Interviewer: The target is ubiquitin from Thermoprotei: MPIVKYIANLKTRVGVDQEKIEARTLREVISKVSEKVTDLVDFDGKTTGLYVILVNDVDHRLLGEEYILGDNDVITILPVIHGG

The starting minibinder is: SSKEAAEIIRAIFSAIVAILNEGDEDDIEILTKLLGNNEELKEEVLKAAKKVVEKDKDGNGEVEVEFEGYPTETLTKEGSKRLRELAEKLLKAQ

Folding the sequences together gives this model.
């Protein structure tokens, strides 16, 4: 199970600093995290750009949604701050 | 592609500014590790730190930072201090 780490104010919003998520692919992790971080994806399920999503320090866009996750993979979710 | 990579680096830089201003120590540690593993991002952070020092040599206040194609971000006094400390760590790790 990959580990998801939440950065800055996401820790408070989610209620934990990190968690293991039962998921095989990057798409599955994003879908499950979006249940807690509802602005992670839009109505079409596409990432909103309000967050940076890294898999072992690589931006998720470079890997693709079918990327297979292993038990030692770490997903880091960083909020992108735009005023307000 | 180089356009896609630039957009990714710009988004990460905006998130870095937020972490420097308002993150906790664990967030800073994660950021330090990220920069140690990503040479292109490290170079952009070092360029930003150089500009911050040029704008406020004494480190006495808030500093505006610019990244090409992105709105100006503001580093608080604490954020500016953290950026300088981070840059020093990155240079010593070479």
């Amino acid at each position: 199970m990959p580990i998801v780490k939440y950065i800055a104010n996401l820790k408070t919003r989610v209620g934990v600093d990190q968690e293991k998520i039962e998921a095989r692919t990057l798409r599955e992790v994003i879908s499950k995290v979006s249940e807690k971080v509802t602005d992670l994806v839009d109505f079409d399920g596409k990432t909103t750009g309000l967050y940076v999503i890294l898999v072992n320090d690589v931006d998720h866009r470079l890997l693709g949604e079918e990327y297979i996750l292993g038990d030692n993979d770490v997903i880091t979710i960083l909020p992108v701050i735009h005023g307000g | 592609s180089s356009k896609e990579a630039a957009e990714i680096i710009r988004a990460i830089f905006s998130a870095i500014v937020a972490i420097l201003n308002e993150g906790d120590e664990d967030d800073i540690e994660i950021l330090t590790k990220l920069l140690g593993n990503n040479e292109e991002l490290k170079e952009e952070v070092l360029k930003a730190a150089k500009k911050v020092v040029e704008k406020d040599k004494d480190g006495n206040g808030e500093v505006e930072v610019e990244f090409e194609g992105y709105p100006t971000e503001t580093l608080t006094k604490e954020g500016s201090k953290r950026l300088r400390e981070l840059a020093e760590k990155l240079l010593k790790a070479q």

Designer: Every structure and binding effect here is a computational prediction, with no experimental measurement behind it.

Interviewer: Categorise the binder mutations Glu4Ser/Asp27Glu: affinity-enhancing, reducing or neutral?

Designer: Affinity-reducing, by prediction. Glu4 only grazes target Arg61, but Asp27, in the binder's second helix, touches target Ile7, hydrogen-bonds to the Ala8 backbone and forms a salt bridge with Lys11. Longer glutamate may not fit that arrangement, but the variant cannot be placed reliably, and either mutation could be responsible.

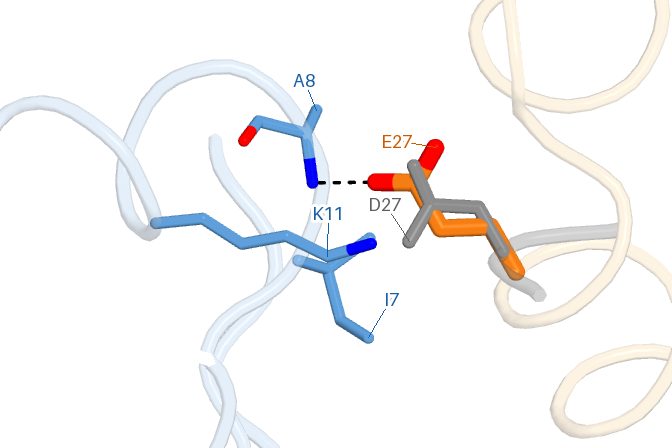
Asp27Glu beside target Ile7, Ala8 and Lys11, with the old side chain gray, the new one orange and target residues blue. In every panel, a dashed line is a polar contact in that particular model; only those that persist from model to model count as bonds in the text.

Interviewer: Tell me whether Ser14Thr/Asp26Ser affects binding.

Designer: It isn't predicted to. Ser26 removes a negative charge near target Asp17 and hydrogen-bonds to target Lys11. In the first helix, position 14 trades a hydrogen bond to the target's Ile81 backbone for contact with Val80. Binder Ala15 gains target Val80, while binder Ala18 loses Ile81. Gains and losses may cancel, and the baseline stays.

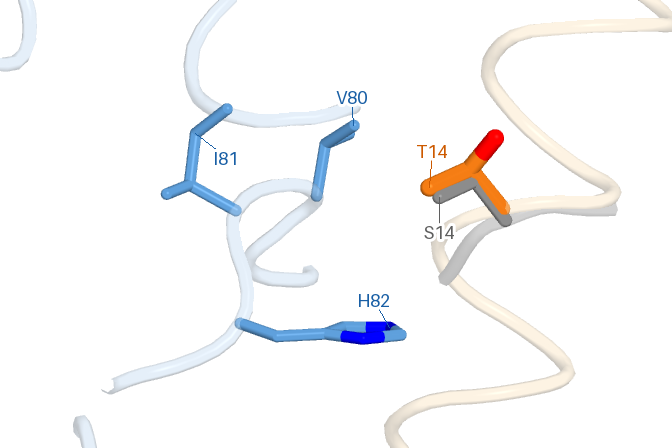
Ser14Thr with target Val80, Ile81 and His82.

Interviewer: Is Ala15Ile an upgrade over the baseline?

Designer: No, it's a predicted downgrade. Ala15, in the first helix, rests against Leu78 on a target strand. With isoleucine no dependable complex emerges, which suggests too little room for a branched side chain.

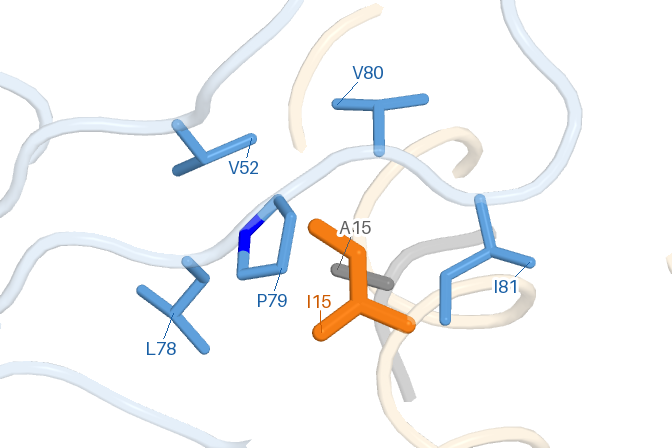
Ala15Ile with target Val52, Leu78 and Val80.

Interviewer: Would Ile30Arg hurt how this binder sticks?

Designer: Yes, it's predicted to hurt. Ile30, in the second helix, lies against target Ile7, and arginine leaves the binding mode uncertain. A charge is probably costly to bury against this nonpolar surface.

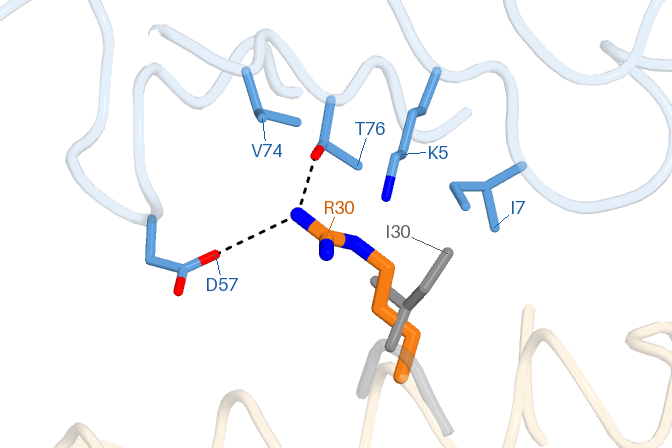
Ile30Arg with target Lys5, Ile7 and Thr76.

Interviewer: Before I order Ser14Thr on its own, does it hurt binding?

Designer: No, it's essentially neutral in the prediction. The hydrogen bond to target Ile81 gives way to packing against Val80 and His82, apparently an even exchange. Serine stays.

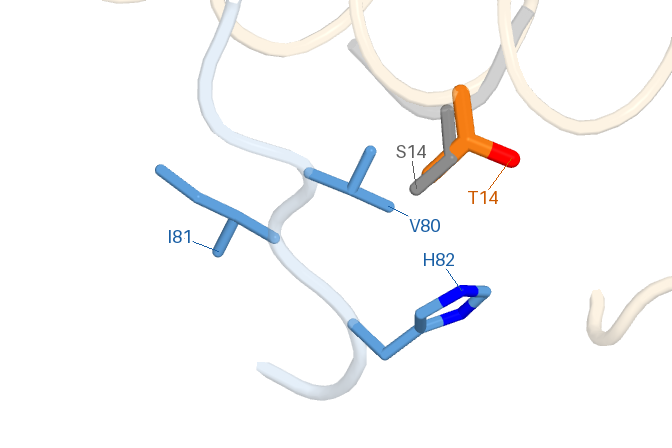
Ser14Thr with target Val80, Ile81 and His82.

Interviewer: How would you categorise Ile19Val?

Designer: As affinity-enhancing in the model, so it becomes the baseline. Ile19, in the first helix, contacts target Ile7 and Leu78. Valine keeps only Ile7, but binder Ala15 now reaches target Val52. Trimming one carbon may let the helix settle more snugly.

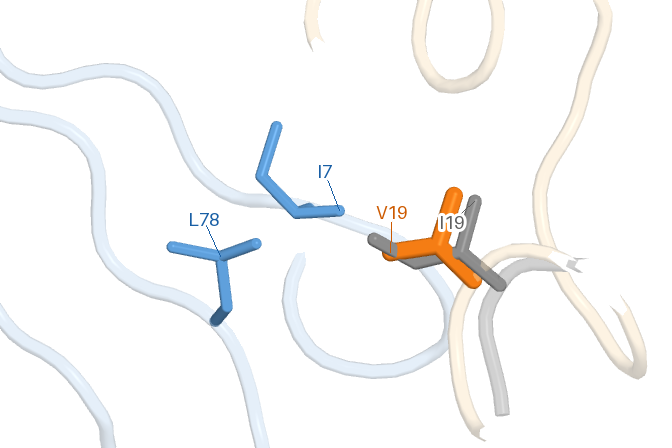
Ile19Val with target Ile7 and Leu78.

Interviewer: Does Ala15Phe affect binding?

Designer: It seems to: predicted binding weakens sharply. Alanine nestles against target Val52 and Leu78, whereas the phenylalanine variant finds no trustworthy placement. As with isoleucine, bulk here probably holds the helix off the target.

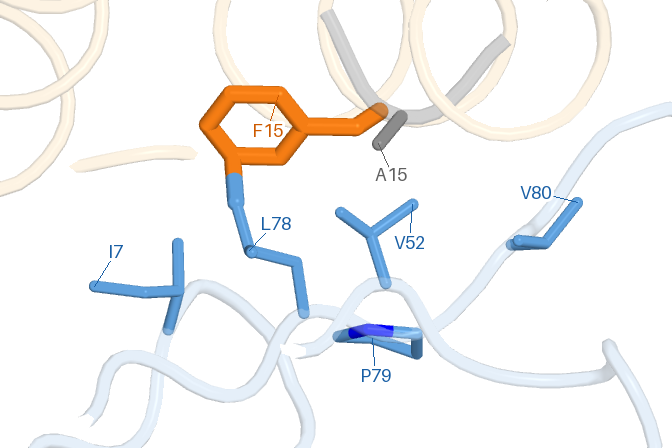
Ala15Phe with target Val52, Leu78 and Val80.

Interviewer: Is Ala18Met/Glu73Ala an upgrade?

Designer: Yes, a predicted upgrade, and both carry forward. Ala18, in the first helix, touches target Ile81, and methionine adds Pro79. On the binder's second strand, Glu73 merely brushes the target's tail, while alanine sits against Ile81, as binder Val17 now does too. Nonpolar surroundings plausibly suit that isoleucine, though the credit can't be divided.

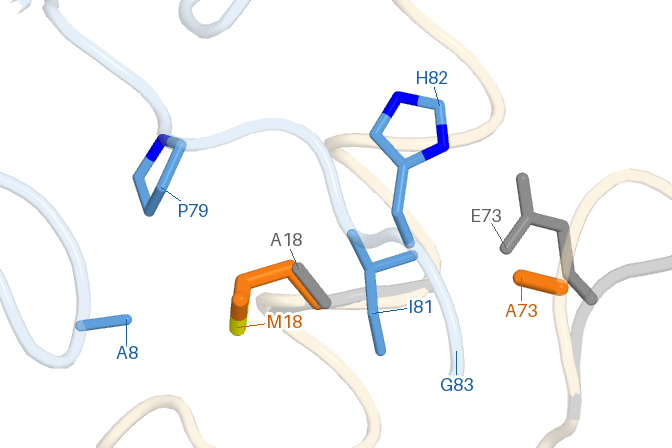
Ala18Met/Glu73Ala with target Pro79, Ile81 and His82.

Interviewer: Would Ile30Phe hurt?

Designer: No, it should help, according to the model, and it joins the baseline. By now Ile30 only skims target Lys5, Ile7 and Thr76. Phenylalanine presses against Thr76, so the ring seems to fill spare room without introducing arginine's charge.

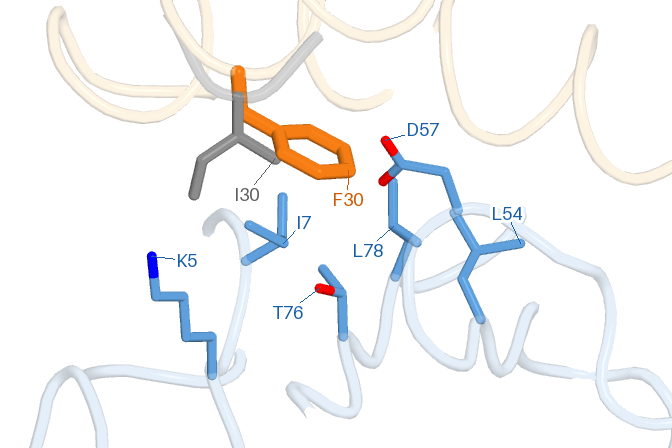
Ile30Phe with target Lys5, Ile7, Leu54 and Thr76.

Interviewer: Before Gly23Asp/Phe30Gln goes on the order sheet, does it hurt binding?

Designer: Yes, predicted binding suffers badly. Loop residue Gly23 grazes target Ala8, while aspartate has no lasting partner. Gln30 gives up the ring's firm contact with target Thr76, and binder Ala15 loses target Val52. Binder Glu22 and Asn37 pick up target Ala8 and Asp57, respectively, without compensating. I suspect the lost ring, but replacing glycine could also strain the loop.

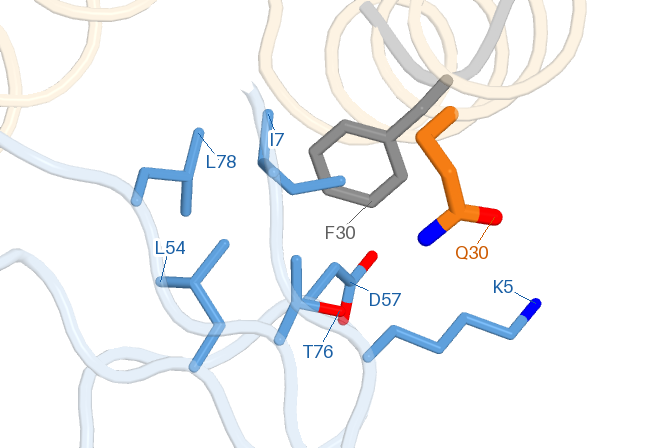
Phe30Gln with target Lys5, Ile7 and Thr76.

Interviewer: Which category does Glu4Leu/Ala11Ser fall into?

Designer: Predicted affinity-enhancing, and the baseline takes both. In the first helix, Leu4 lies against target Arg61, which glutamate hardly reached. Arginine's hydrocarbon stem can suit a nonpolar partner. Ser11, like alanine, only brushes target Val52, Arg61 and Val80. The visible gain is at position 4, though neither mutation is tested alone.

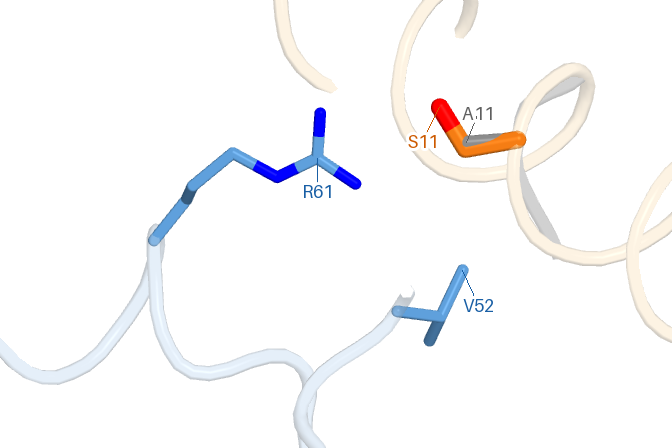
Ala11Ser with target Val52 and Arg61.

Interviewer: Tell me whether Ala15Ile/Asn37His changes binding.

Designer: It seems to: modelled binding becomes much weaker. Ala15 fits against target Val52 and Leu78, while Asn37, in the second helix, has slight contact with target Asp57. The variant has no reliable docking arrangement. Ala15Ile is unfavorable alone on the starting design, making it the likelier cause.

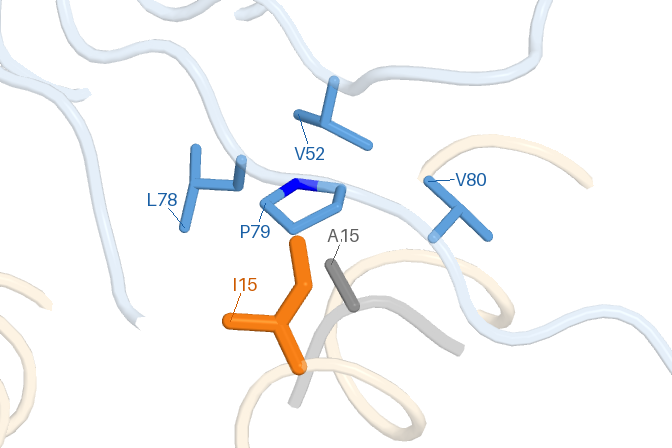
Ala15Ile with target Val52, Leu78 and Val80.

Interviewer: Is Asn38His an upgrade over the baseline?

Designer: No, it's computed as a sideways move. This loop asparagine has no consistent partner, and histidine reaches target Asp57. However, binder Ile12 loses target Val52 and binder Ala73 loses target Ile81, perhaps offsetting the gain. Asparagine stays.

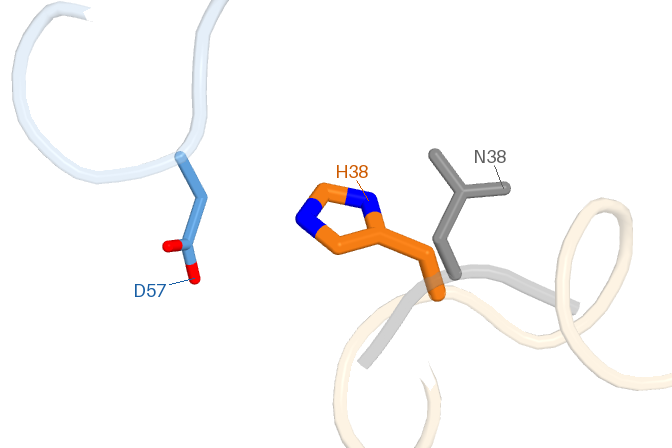
Asn38His with target Asp57.

Interviewer: Would Leu34Ala/Ala73Arg hurt how it sticks?

Designer: Yes, it's predicted to hurt a great deal. Leu34, in the second helix, covers target Leu54 and Asp57, while alanine scarcely reaches Asp57. Arg73 loosens the contact with target Ile81, and binder Ile12 loses target Val52. Nonpolar packing thins at two separate sites, so both mutations may contribute.

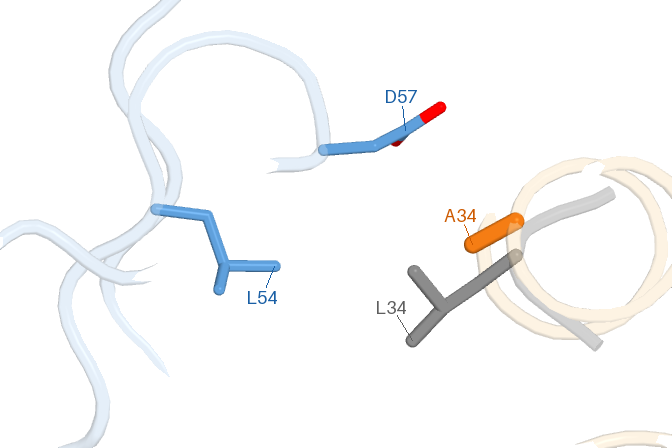
Leu34Ala with target Leu54 and Asp57.

Interviewer: Before I order Leu4Ser/Phe30Trp, does it hurt binding?

Designer: Yes, binding is expected to suffer. Ser4 lets go of target Arg61. Phe30 currently contacts target Leu54 and Thr76, and tryptophan adds Leu78, but binder Leu34 loses Leu54. The larger ring may crowd its neighbor, or losing Leu4 may be the main cost.

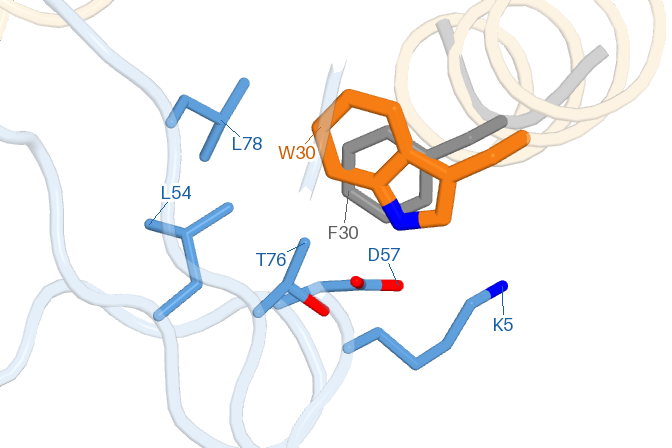
Phe30Trp with target Leu54, Thr76 and Leu78.

Interviewer: Categorise Glu7Asp/Val19Asn.

Designer: Strongly affinity-reducing, by prediction, and the contacts don't explain it well. Either acid at position 7, in the first helix, only skims target Arg61. Val19 now lightly touches target Ile7 and Leu78, as does asparagine, which also brushes Ala8. Perhaps the amide is poorly satisfied there, or both replacements destabilize the helix.

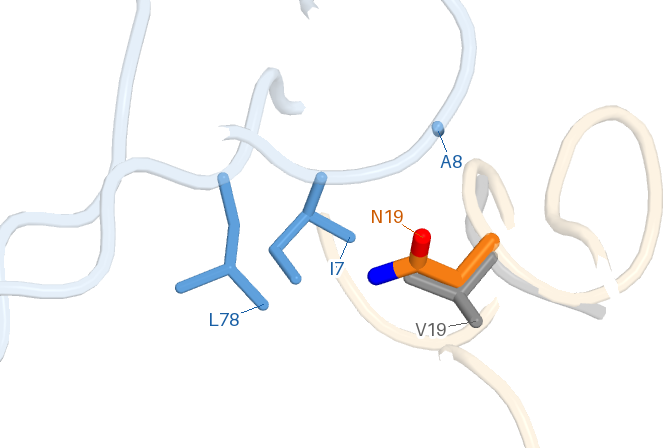
Val19Asn with target Ile7, Ala8 and Leu78.

Interviewer: Does Leu4Pro/Glu7Arg affect binding?

Designer: It seems to: predicted binding weakens. Leu4's packing and Glu7's faint contact with target Arg61 both disappear. Proline may disturb the start of the helix, and arginine puts a positive charge near another, but their effects aren't separated.

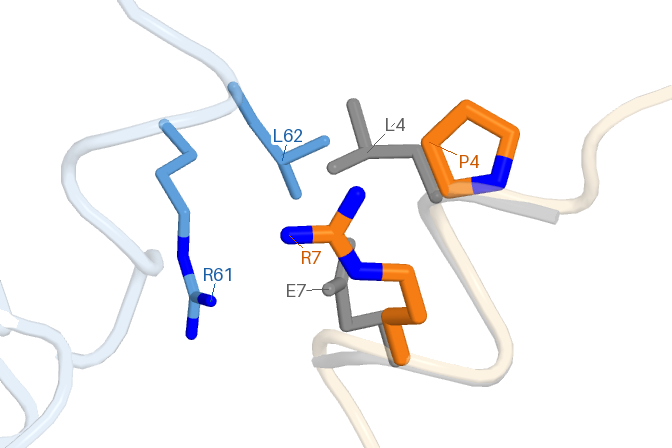
Leu4Pro/Glu7Arg with target Arg61 and Leu62.

Interviewer: Is Ile8Tyr/Ser14Val an upgrade?

Designer: No, the model makes it a downgrade. Tyr8, in the first helix, keeps isoleucine's target partners Asp59, Arg61 and Leu62. Val14 retains target Val80 but loses the baseline's backbone-to-backbone hydrogen bond with Ile81. Binder Leu4 also slips off target Arg61, and binder Val17 and Ala73 off Ile81. Extra bulk at either position may shift the helix.

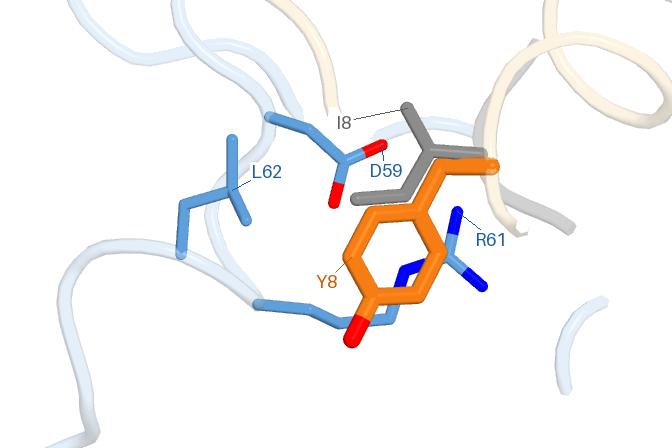
Ile8Tyr with target Asp59, Arg61 and Leu62.

Interviewer: Would Glu7Leu/Ala15Ile hurt?

Designer: Yes, it's predicted to hurt severely. Glu7 has only a glancing contact with target Arg61, while Ala15 fits against target Val52 and Leu78. The variant yields no credible complex, like every other enlargement of position 15, so Leu7's own effect remains unknown.

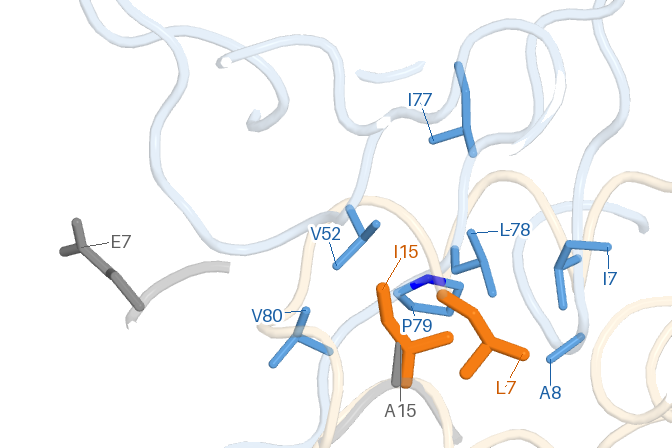
Glu7Leu/Ala15Ile laid onto the baseline's pose, with target Val52, Leu78 and Val80.

Interviewer: Which design comes out best overall?

Designer: The one carrying Glu4Leu/Ala11Ser/Ala18Met/Ile19Val/Ile30Phe/Glu73Ala. It is predicted to bind far better than the start, with a confidently modelled interface.

Its sequence is: SSKLAAEIIRSIFSAIVMVLNEGDEDDIEFLTKLLGNNEELKEEVLKAAKKVVEKDKDGNGEVEVEFEGYPTATLTKEGSKRLRELAEKLLKAQ

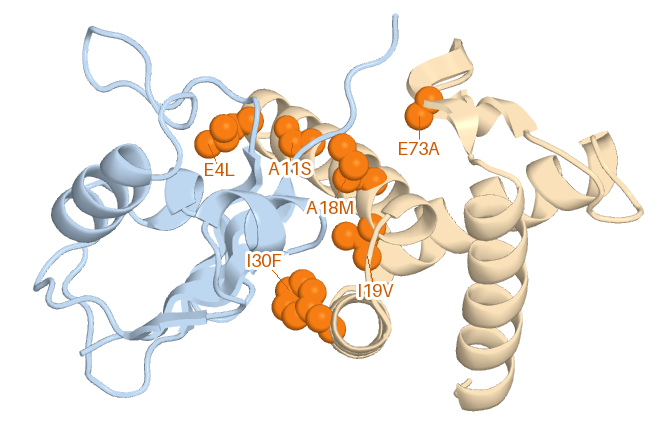
The whole final complex, with the target pale blue, the binder pale orange and side chains that differ from the start as orange spheres.

Interviewer: What does this target want from a binder?

Designer: The predictions favor nonpolar side chains sized to the target's strands. Binder Ala15 stays small against target Val52 and Leu78, with Ile12 and a compact Val19 flanking it. Binder Phe30 and Leu34 cover target Leu54, reaching Thr76 and Asp57 respectively.

Around that core, they favor binder Val17, Met18 and Ala73 enclosing target Ile81, with Ser14 bonded to its backbone. Binder Leu4 and Ile8 lie along target Arg61, and binder Asp24 and Asp27 pair with target Lys11.

The clearest things to avoid in the binder are bulk at position 15 and a positive charge at 30. On the weaker evidence of paired mutations, the predictions also disfavor polar residues at 19 or 30, shrinking Leu4 or Leu34, lengthening Asp27 and placing arginine at 73.